Peptide deformylase removes the formyl group from the N-terminal methionine of newly made proteins. In the enzyme from Syntrophomonas wolfei subsp. wolfei, the site considered here mixes hydrophobic side chains with glycine-rich stretches of backbone and charges of both signs. The chemical problem for a binder is to cover the nonpolar surface while compensating the polar groups that it takes away from water.

The target sequence is: MSVYQVITVPNDILRGKALPVKEINAGVLRVLDNMRDTMYAADGVGLAAPQIGIPKRMIVVDIGENLLELINPEILKQEGNQLGSEGCLSVPGIVGRVNRAKKVLVKGLDRNGQELNFAAVDLLAKVLQHEIDHLEGILFIDKAIETRIEKL

The starting design, a minibinder of 92 residues, is: MRLFPEEREAVKKGIKEAREYIEKNREEARERLRRGELIYFVEDEVDAPFDPGLIVVVGIVLNEETDELYVIVAISKDKEEIIEAVKGKRER

Predicted complex (target, then binder):
């Protein structure tokens, strides 16, 4: 079990573009495990590798029942709109109102190198778009139509 | 990404209830779902910073090909979206 410190703004690593994973080796699998453990320790529902200092195209998502691991994720299609509240472990204390596609078609590889190709809607679609943006150096505050400081 | 406190608590509660139901009633749950019945747990009046009055649903769904039970989570202001999610017209 290895829990990393989540990197927060204004650290420049959050603004870099992550590099594709070319080979799924033991190091990549260890990064996935570390991302999972870090996400759960921070009580998050999604995490991207740049948030723990790893500039690779890897995300993990778990909105309450199933861990989803994606290597080299890509959004193939976007439909509709949903406007909602977002928060990010890397932007503490800030909440934003963000418009996202309501449905996305996503592909990527799982930890075994098998291709996943699936549609996601609503909350899962929102989390996937949020995490994939991290791989492009994009934070939710870049897309928010309004932000405010989170009150206790 | 994280959920906000009320959302997170509602999801955790629903997941716990769904898992306990499955553990105690696995075969009965399968039969109910094959008959077209819905099995779900709901919290309403769940607030997020820009979204008051959300509805959080945790539903139990049957994969008809594998006969396995799994759990889904939906958060929405729209009752029709909640109903769609529970019916298991699956989008991942």
């Amino acid at each position: 079990m290895s829990v990393y410190q989540v990197i927060t703004v204004p650290n420049d690593i959050l603004r870099g573009k992550a590099l594709p994973v070319k080979e799924i080796n033991a190091g990549v699998l260890r990064v996935l495990d570390n991302m999972r453990d870090t996400m759960y320790a921070a009580d998050g529902v999604g995490l991207a590798a740049p948030q723990i200092g790893i500039p690779k195209r890897m995300i993990v998502v778990d909105i309450g029942e199933n861990l989803l691991e994606l290597i080299n994720p890509e959004i193939l299609k976007q439909e509709g709109n949903q406007l909602g509240s977002e928060g990010c472990l890397s932007v503490p204390g800030i909440v934003g109102r963000v418009n996202r596609a309501k449905k996305v078609l996503v592909k990527g590889l799982d930890r075994n190198g098998q291709e996943l190709n699936f549609a996601a809607v609503d909350l899962l679609a929102k989390v996937l778009q949020h995490e994939i943006d991290h791989l492009e150096g994009i934070l939710f505050i870049d897309k928010a139509i309004e932000t405010r400081i989170e009150k206790l | 990404m994280r959920l906000f406190p009320e959302e997170r608590e509602a999801v955790k509660k629903g997941i716990k209830e769904a898992r306990e139901y499955i553990e105690k009633n696995r075969e009965e749950a399968r039969e109910r779902l094959r008959r077209g019945e819905l099995i779900y747990f709901v919290e309403d009046e769940v607030d997020a910073p820009f979204d008051p009055g959300l509805i959080v649903v945790v539903g139990i769904v049957l994969n008809e090909e594998t006969d396995e039970l799994y759990v889904i989570v939906a958060i929405s202001k729209d009752k029709e979206e909640i109903i769609e999610a529970v019916k298991g017209k699956r989008e991942r």

All structures and outcomes here are computational predictions rather than measurements, and real binding may differ. Each candidate is made from, and compared with, the best design so far, called the parent sequence. Mutations always refer to the binder.

## Candidate 1: position 91

The mutation p.Glu91Leu, in the C-terminal tail, is predicted to be slightly beneficial. The glutamate forms a salt bridge with target Lys103 and rests against target Ala119, whereas leucine keeps only the alanine contact. An exposed ion pair often gains little over hydration, which may explain why a nonpolar side chain can replace it. Leu91 enters the parent sequence.

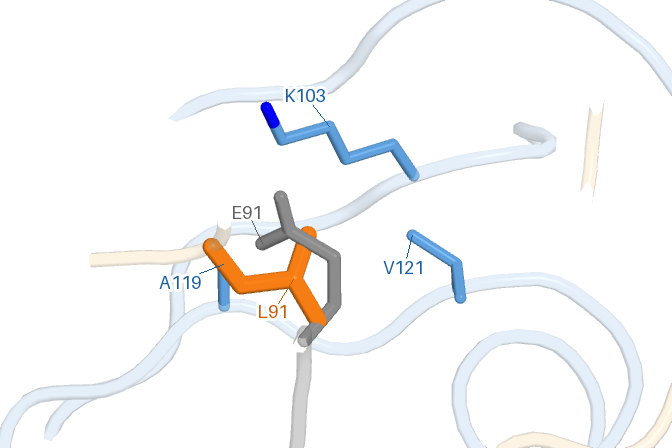
The mutation p.Glu91Leu beside target Lys103, Ala119 and Val121, with the old side chain in gray, the new one in orange and target residues in blue. Dashes in these pictures mark polar contacts in a single prediction; the discussion ignores those that don't recur across predictions.

## Candidate 2: positions 2, 19, 44 and 81

Together, p.Arg2Tyr, p.Arg19Leu, p.Asp44Ser and p.Glu81Lys are predicted to be neutral. In the binder's N-terminal loop, Tyr2 gives up a salt bridge to target Glu150 and a backbone hydrogen bond to target Gly87, but adds packing against target Cys88 and Leu152. Binder Leu19, in the first helix, cannot make arginine's hydrogen bonds to the target backbone at Gly64 and Glu65. Charge reversal at binder position 81 removes a salt bridge to target Lys102, while position 44 has no lasting contact either way. New packing may offset the polar losses, and the parent sequence is unchanged.

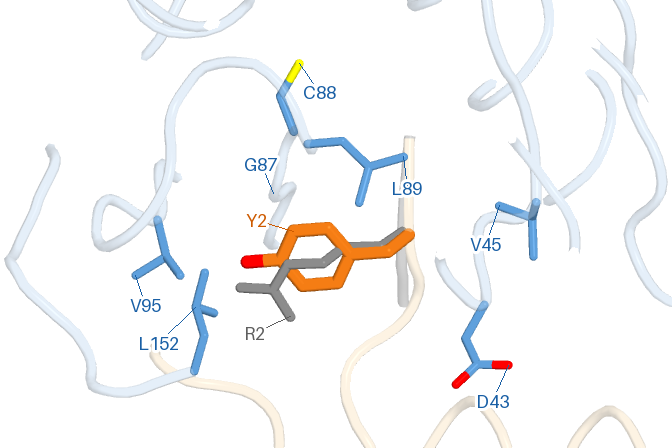
The mutation p.Arg2Tyr, with target residues including Gly87, Cys88, Leu89 and Leu152.

## Candidate 3: position 50

The predicted effect of p.Phe50Trp is neutral. In its binder loop, phenylalanine lies across the target strands Val95 to Arg97 and Glu146 to Arg148, with a backbone hydrogen bond to target Ser85. The larger indole lies instead against target Lys151 and Leu152, and its backbone bonds to target Arg148. One patch appears to substitute for another, and the mutation is not retained.

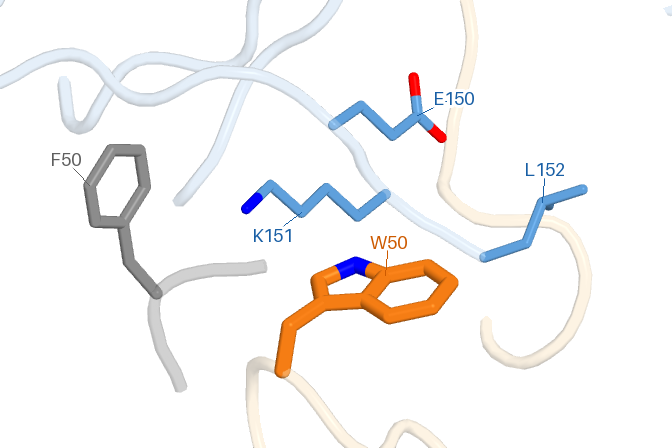
The mutation p.Phe50Trp near target Glu150, Lys151 and Leu152, with the old binder superposed on the new pose.

## Candidate 4: position 3

The isomeric exchange p.Leu3Ile is predicted to be deleterious. Both side chains touch target Val45 and Leu123, so the local contacts do not explain the difference. Branching next to the backbone may suit this loop less well, and elsewhere binder Phe50 loses its hydrogen bond to target Ser85. The parent sequence keeps leucine.

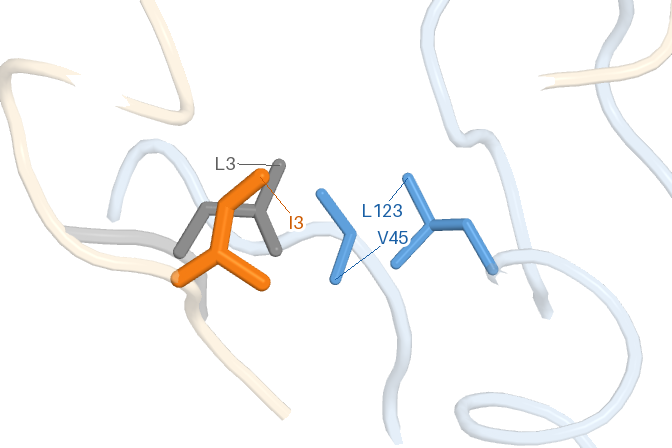
The mutation p.Leu3Ile beside target Val45 and Leu123.

## Candidate 5: positions 4, 12, 48 and 73

For p.Phe4Leu, p.Lys12Ala, p.Ala48Phe and p.Val73Leu, the predicted effect is strongly negative. Binder Phe4 spans target Ser85, Glu86, Val95 and Glu150, of which the smaller leucine reaches only Val95. In the binder's third strand, Leu73 contacts target Glu65, abandoning valine's packing against target Ile63 and Leu123 and its backbone pairing with the latter. Binder position 12 loses its salt bridge to target Asp43, and the new ring at 48 finds no steady partner. Several anchors seem to loosen at once, so none can be singled out. The set is discarded.

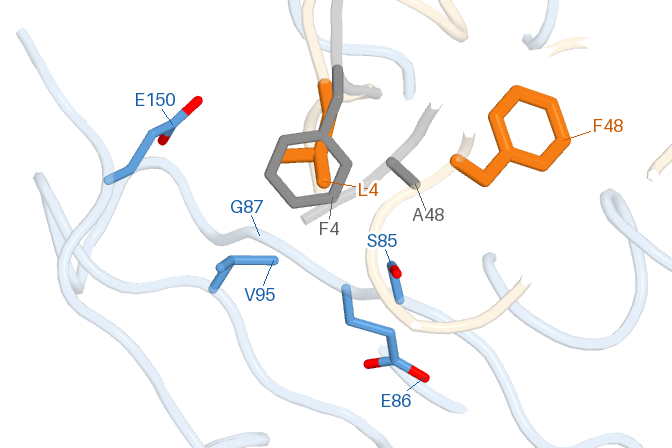
The mutations p.Phe4Leu and p.Ala48Phe, with target Ser85, Glu86, Gly87, Val95 and Glu150.

## Candidate 6: positions 1, 72 and 91

Combining p.Met1His, p.Ile72His and p.Leu91Glu is predicted to be highly deleterious. Binder His1 preserves the backbone hydrogen bonds to target Val45, Gly46 and Glu131, but loses methionine's contact with target Lys126. A rigid, polar ring plausibly fits beside target Val45 and Val127 less well than a flexible thioether. The cause is not isolated, however: binder His72 adds a hydrogen bond to target Asp122, and Glu91 restores the salt bridge to target Lys103, reversing an earlier, slightly favorable exchange. The parent sequence stands.

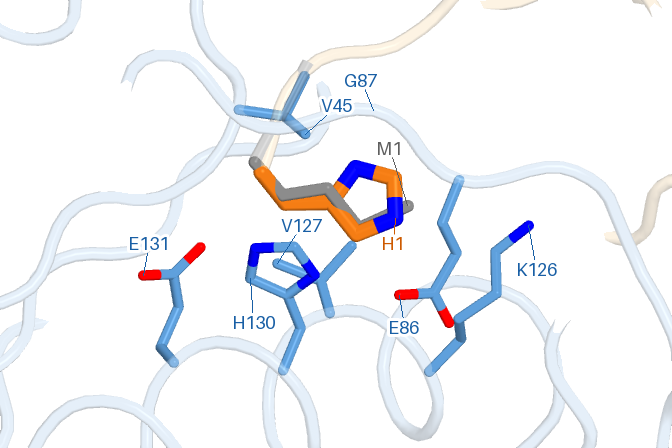
The mutation p.Met1His among target residues including Val45, Lys126, Val127, His130 and Glu131.

## Candidate 7: position 3

With p.Leu3Trp, the predicted effect is slightly positive. Tryptophan keeps the contacts with target Val45 and Leu123, extends to target Ile63, and gains a backbone hydrogen bond with target Asp43. Wider coverage of this hydrophobic patch probably helps, although neighboring binder Met1 loses its packing against target Val45. Trp3 is carried forward.

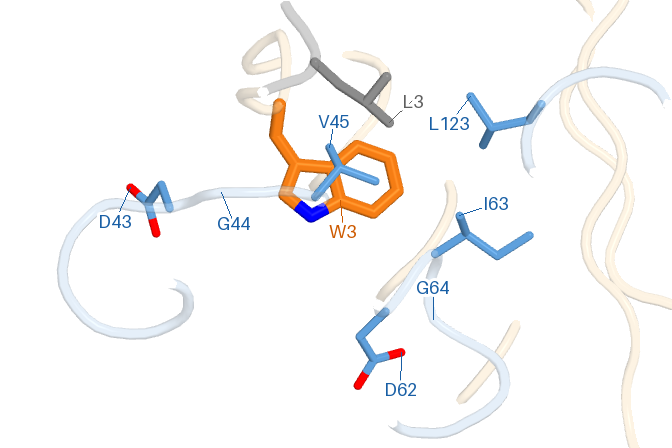
The mutation p.Leu3Trp, with target residues including Asp43, Val45, Ile63 and Leu123.

## Candidate 8: positions 2, 10 and 48

The set p.Arg2Tyr, p.Ala10Arg and p.Ala48Phe is predicted to be strongly deleterious. Binder Tyr2 again trades the bonds to target Gly87 and Glu150 for packing against target Cys88 and Leu152, and binder Glu6 now sits near the like charge of target Glu150. The helical position 10 has no persistent target contact, and position 48 only grazes target Ser85 with either side chain.

Since tyrosine also appears in a neutral candidate, suspicion falls on the bulky replacements for alanine. The contacts do not settle the matter, and none of the mutations is kept.

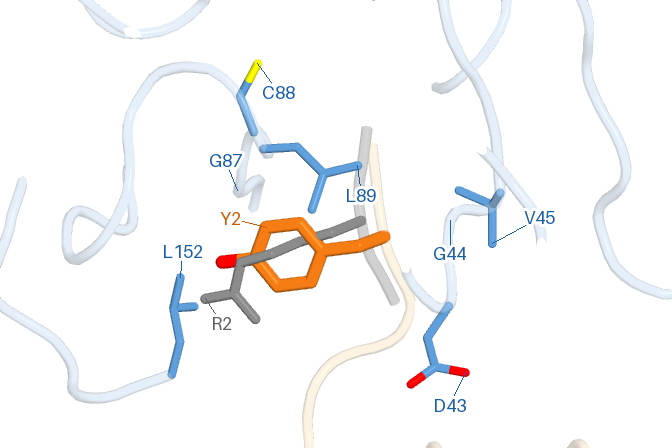
The mutation p.Arg2Tyr near target residues including Val45, Gly87, Cys88 and Leu89.

## Candidate 9: positions 19, 70, 76 and 88

The predicted effect of p.Arg19Lys, p.Tyr70Glu, p.Ser76Val and p.Gly88Arg is positive. Where glycine offers no side chain, binder Arg88 reaches from the tail to form a salt bridge with target Asp122, though it also approaches the positive charge of target Lys102. Binder position 19 loses its hydrogen bond to the backbone of target Glu65, and strand positions 70 and 76 make no steady contact before or after. The new ion pair is the most visible explanation, but effects within the binder's fold may contribute. All four mutations join the parent sequence.

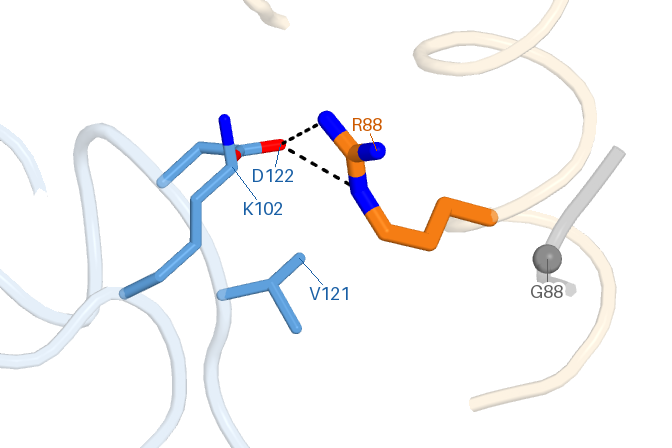
The mutation p.Gly88Arg beside target Lys102, Val121 and Asp122.

## Candidate 10: positions 4, 50 and 72

When p.Phe4Gly, p.Phe50Tyr and p.Ile72Lys are combined, the predicted effect is severely negative. The binder cannot be placed reliably, so its new contacts are unknown. In the parent sequence both phenylalanines touch target Val95 and nearby residues, while binder Ile72 only brushes target Glu65. Removing one ring and adding a hydroxyl to the other may disrupt this shared packing, though the new charge could also matter. The set is dropped.

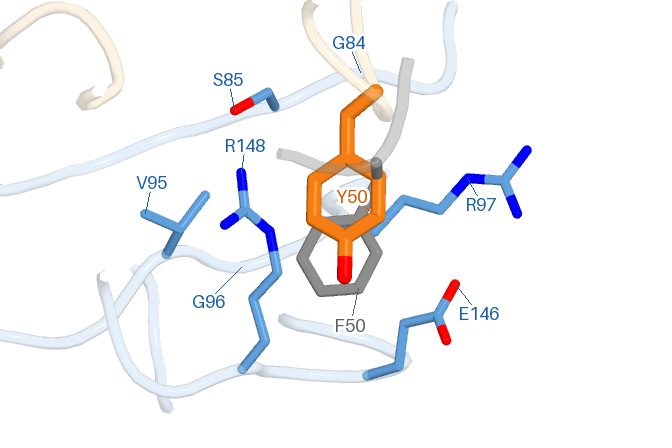
The mutation p.Phe50Tyr, with target residues including Ser85, Val95, Arg97 and Arg148.

## Candidate 11: position 89

On its own, p.Lys89Gly is predicted to be deleterious. The tail lysine pairs with target Glu65, whereas glycine makes no lasting contact. Binder Lys19 takes up a salt bridge to the same glutamate, apparently without making up for an untethered, more flexible tail. Lys89 stays in the parent sequence.

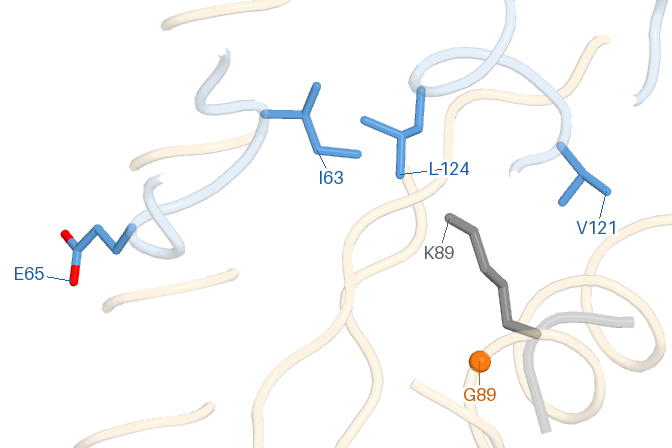
The mutation p.Lys89Gly near target Ile63, Glu65, Val121 and Leu124.

## Candidate 12: positions 48, 50, 51 and 77

The loop mutations p.Ala48Met, p.Phe50Lys, p.Asp51His and p.Lys77His are together predicted to be highly deleterious. Binder Lys50 retains none of the ring's broad packing, His51 loses aspartate's hydrogen bonds to target Ser85, and binder Met48 finds no partner. Binder position 77 also gives up its bond to the backbone of target Leu83. The pose shifts, probably because the loop around binder position 50 no longer holds the target strands. The parent sequence is retained.

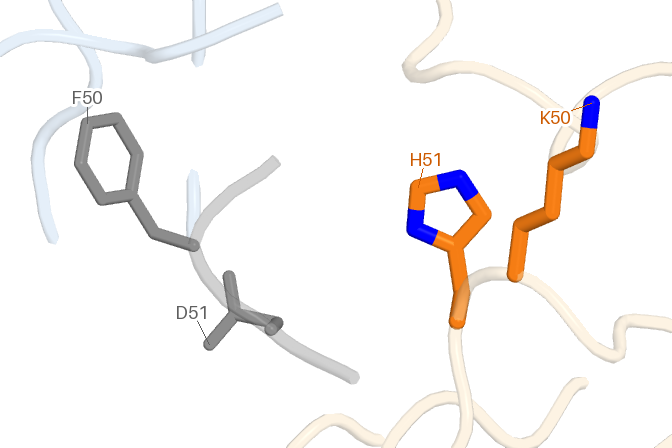
The mutations p.Phe50Lys and p.Asp51His, with the old binder superposed on the new pose and no target residue near enough to draw.

## Candidate 13: position 71

In the third strand, p.Val71His is predicted to be neutral. Valine makes only glancing contact with target Glu65, while histidine hydrogen bonds to the backbone of target Gly64. Nearby, binder Val73 loses its contact with that glycine and its backbone bond to the glutamate, so gain and loss may cancel. The mutation is not adopted.

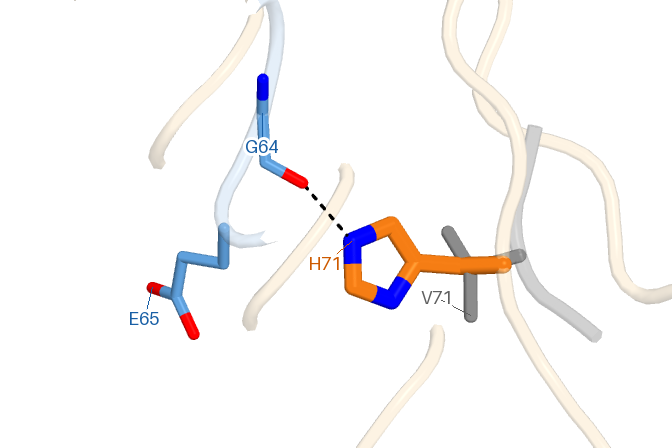
The mutation p.Val71His beside target Gly64 and Glu65.

## Candidate 14: positions 2, 3 and 72

The combination of p.Arg2Tyr, p.Trp3Leu and p.Ile72Asn is predicted to be beneficial. Binder Tyr2 loses the salt bridge to target Glu150 and lies along target Gly87, Cys88 and Leu89, this time keeping the backbone hydrogen bond to Gly87. Binder Leu3 gives up tryptophan's contacts with target Asp43 and Ile63, but binder Met1 regains its packing against target Val45, and binder Val11 meets target Leu123. The asparagine at 72 only skims target Val121. The value of tyrosine thus seems to depend on its context, although no mutation can take sole credit. All three are kept.

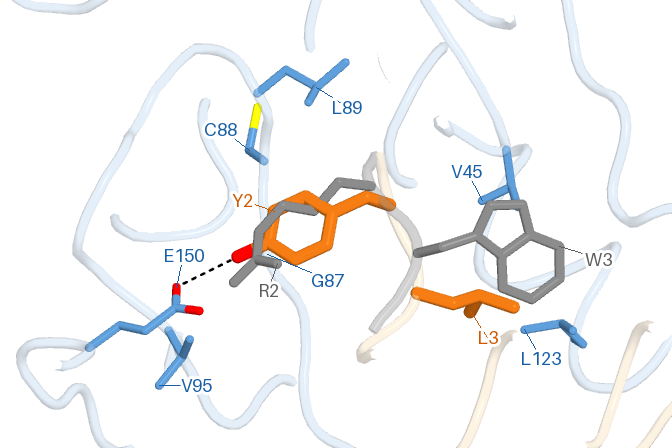
The mutations p.Arg2Tyr and p.Trp3Leu, with target residues including Val45, Gly87, Cys88, Leu89 and Leu123.

## What the target asks of a binder

Candidate 14 is the best design overall, predicted to be far better than the start and to have a confidently modelled interface. It carries p.Arg2Tyr, p.Arg19Lys, p.Tyr70Glu, p.Ile72Asn, p.Ser76Val, p.Gly88Arg and p.Glu91Leu.

Its sequence is: MYLFPEEREAVKKGIKEAKEYIEKNREEARERLRRGELIYFVEDEVDAPFDPGLIVVVGIVLNEETDELEVNVAIVKDKEEIIEAVKRKRLR

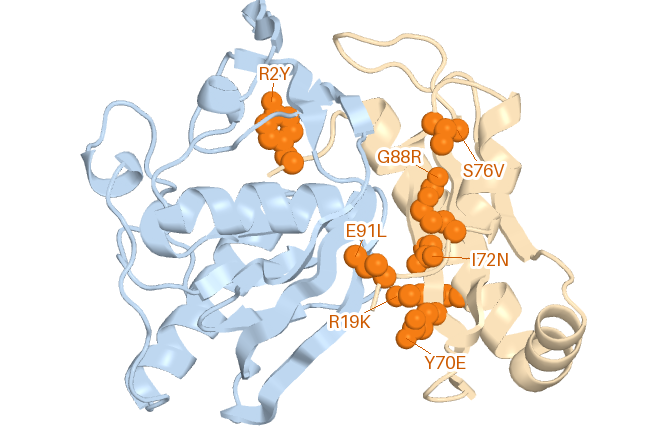
The final complex, with the target in pale blue, the binder in pale orange and side chains that differ from the start as orange spheres.

The predictions favor a largely hydrophobic binder N-terminus whose backbone pairs with target Val45, Gly46 and Gly87. They favor methionine at binder position 1 and leucine or tryptophan at 3, against target Val45 and Leu123. Position 2 takes arginine, or tyrosine in a suitable context. Phenylalanines at binder positions 4 and 50 cover the surface around target Val95, with tryptophan tolerated at 50, and binder Val73 engages target Ile63 and Leu123. In the tail, the preferred designs have basic residues at 88 and 89 and leucine at 91, with Arg88 paired to target Asp122.

Single mutations argue against isoleucine at binder position 3 and glycine at 89. Less certainly, because they occur only in combinations, the predictions also disfavor histidine at 1, smaller side chains at 4, bulk at 48, and tyrosine or lysine at 50.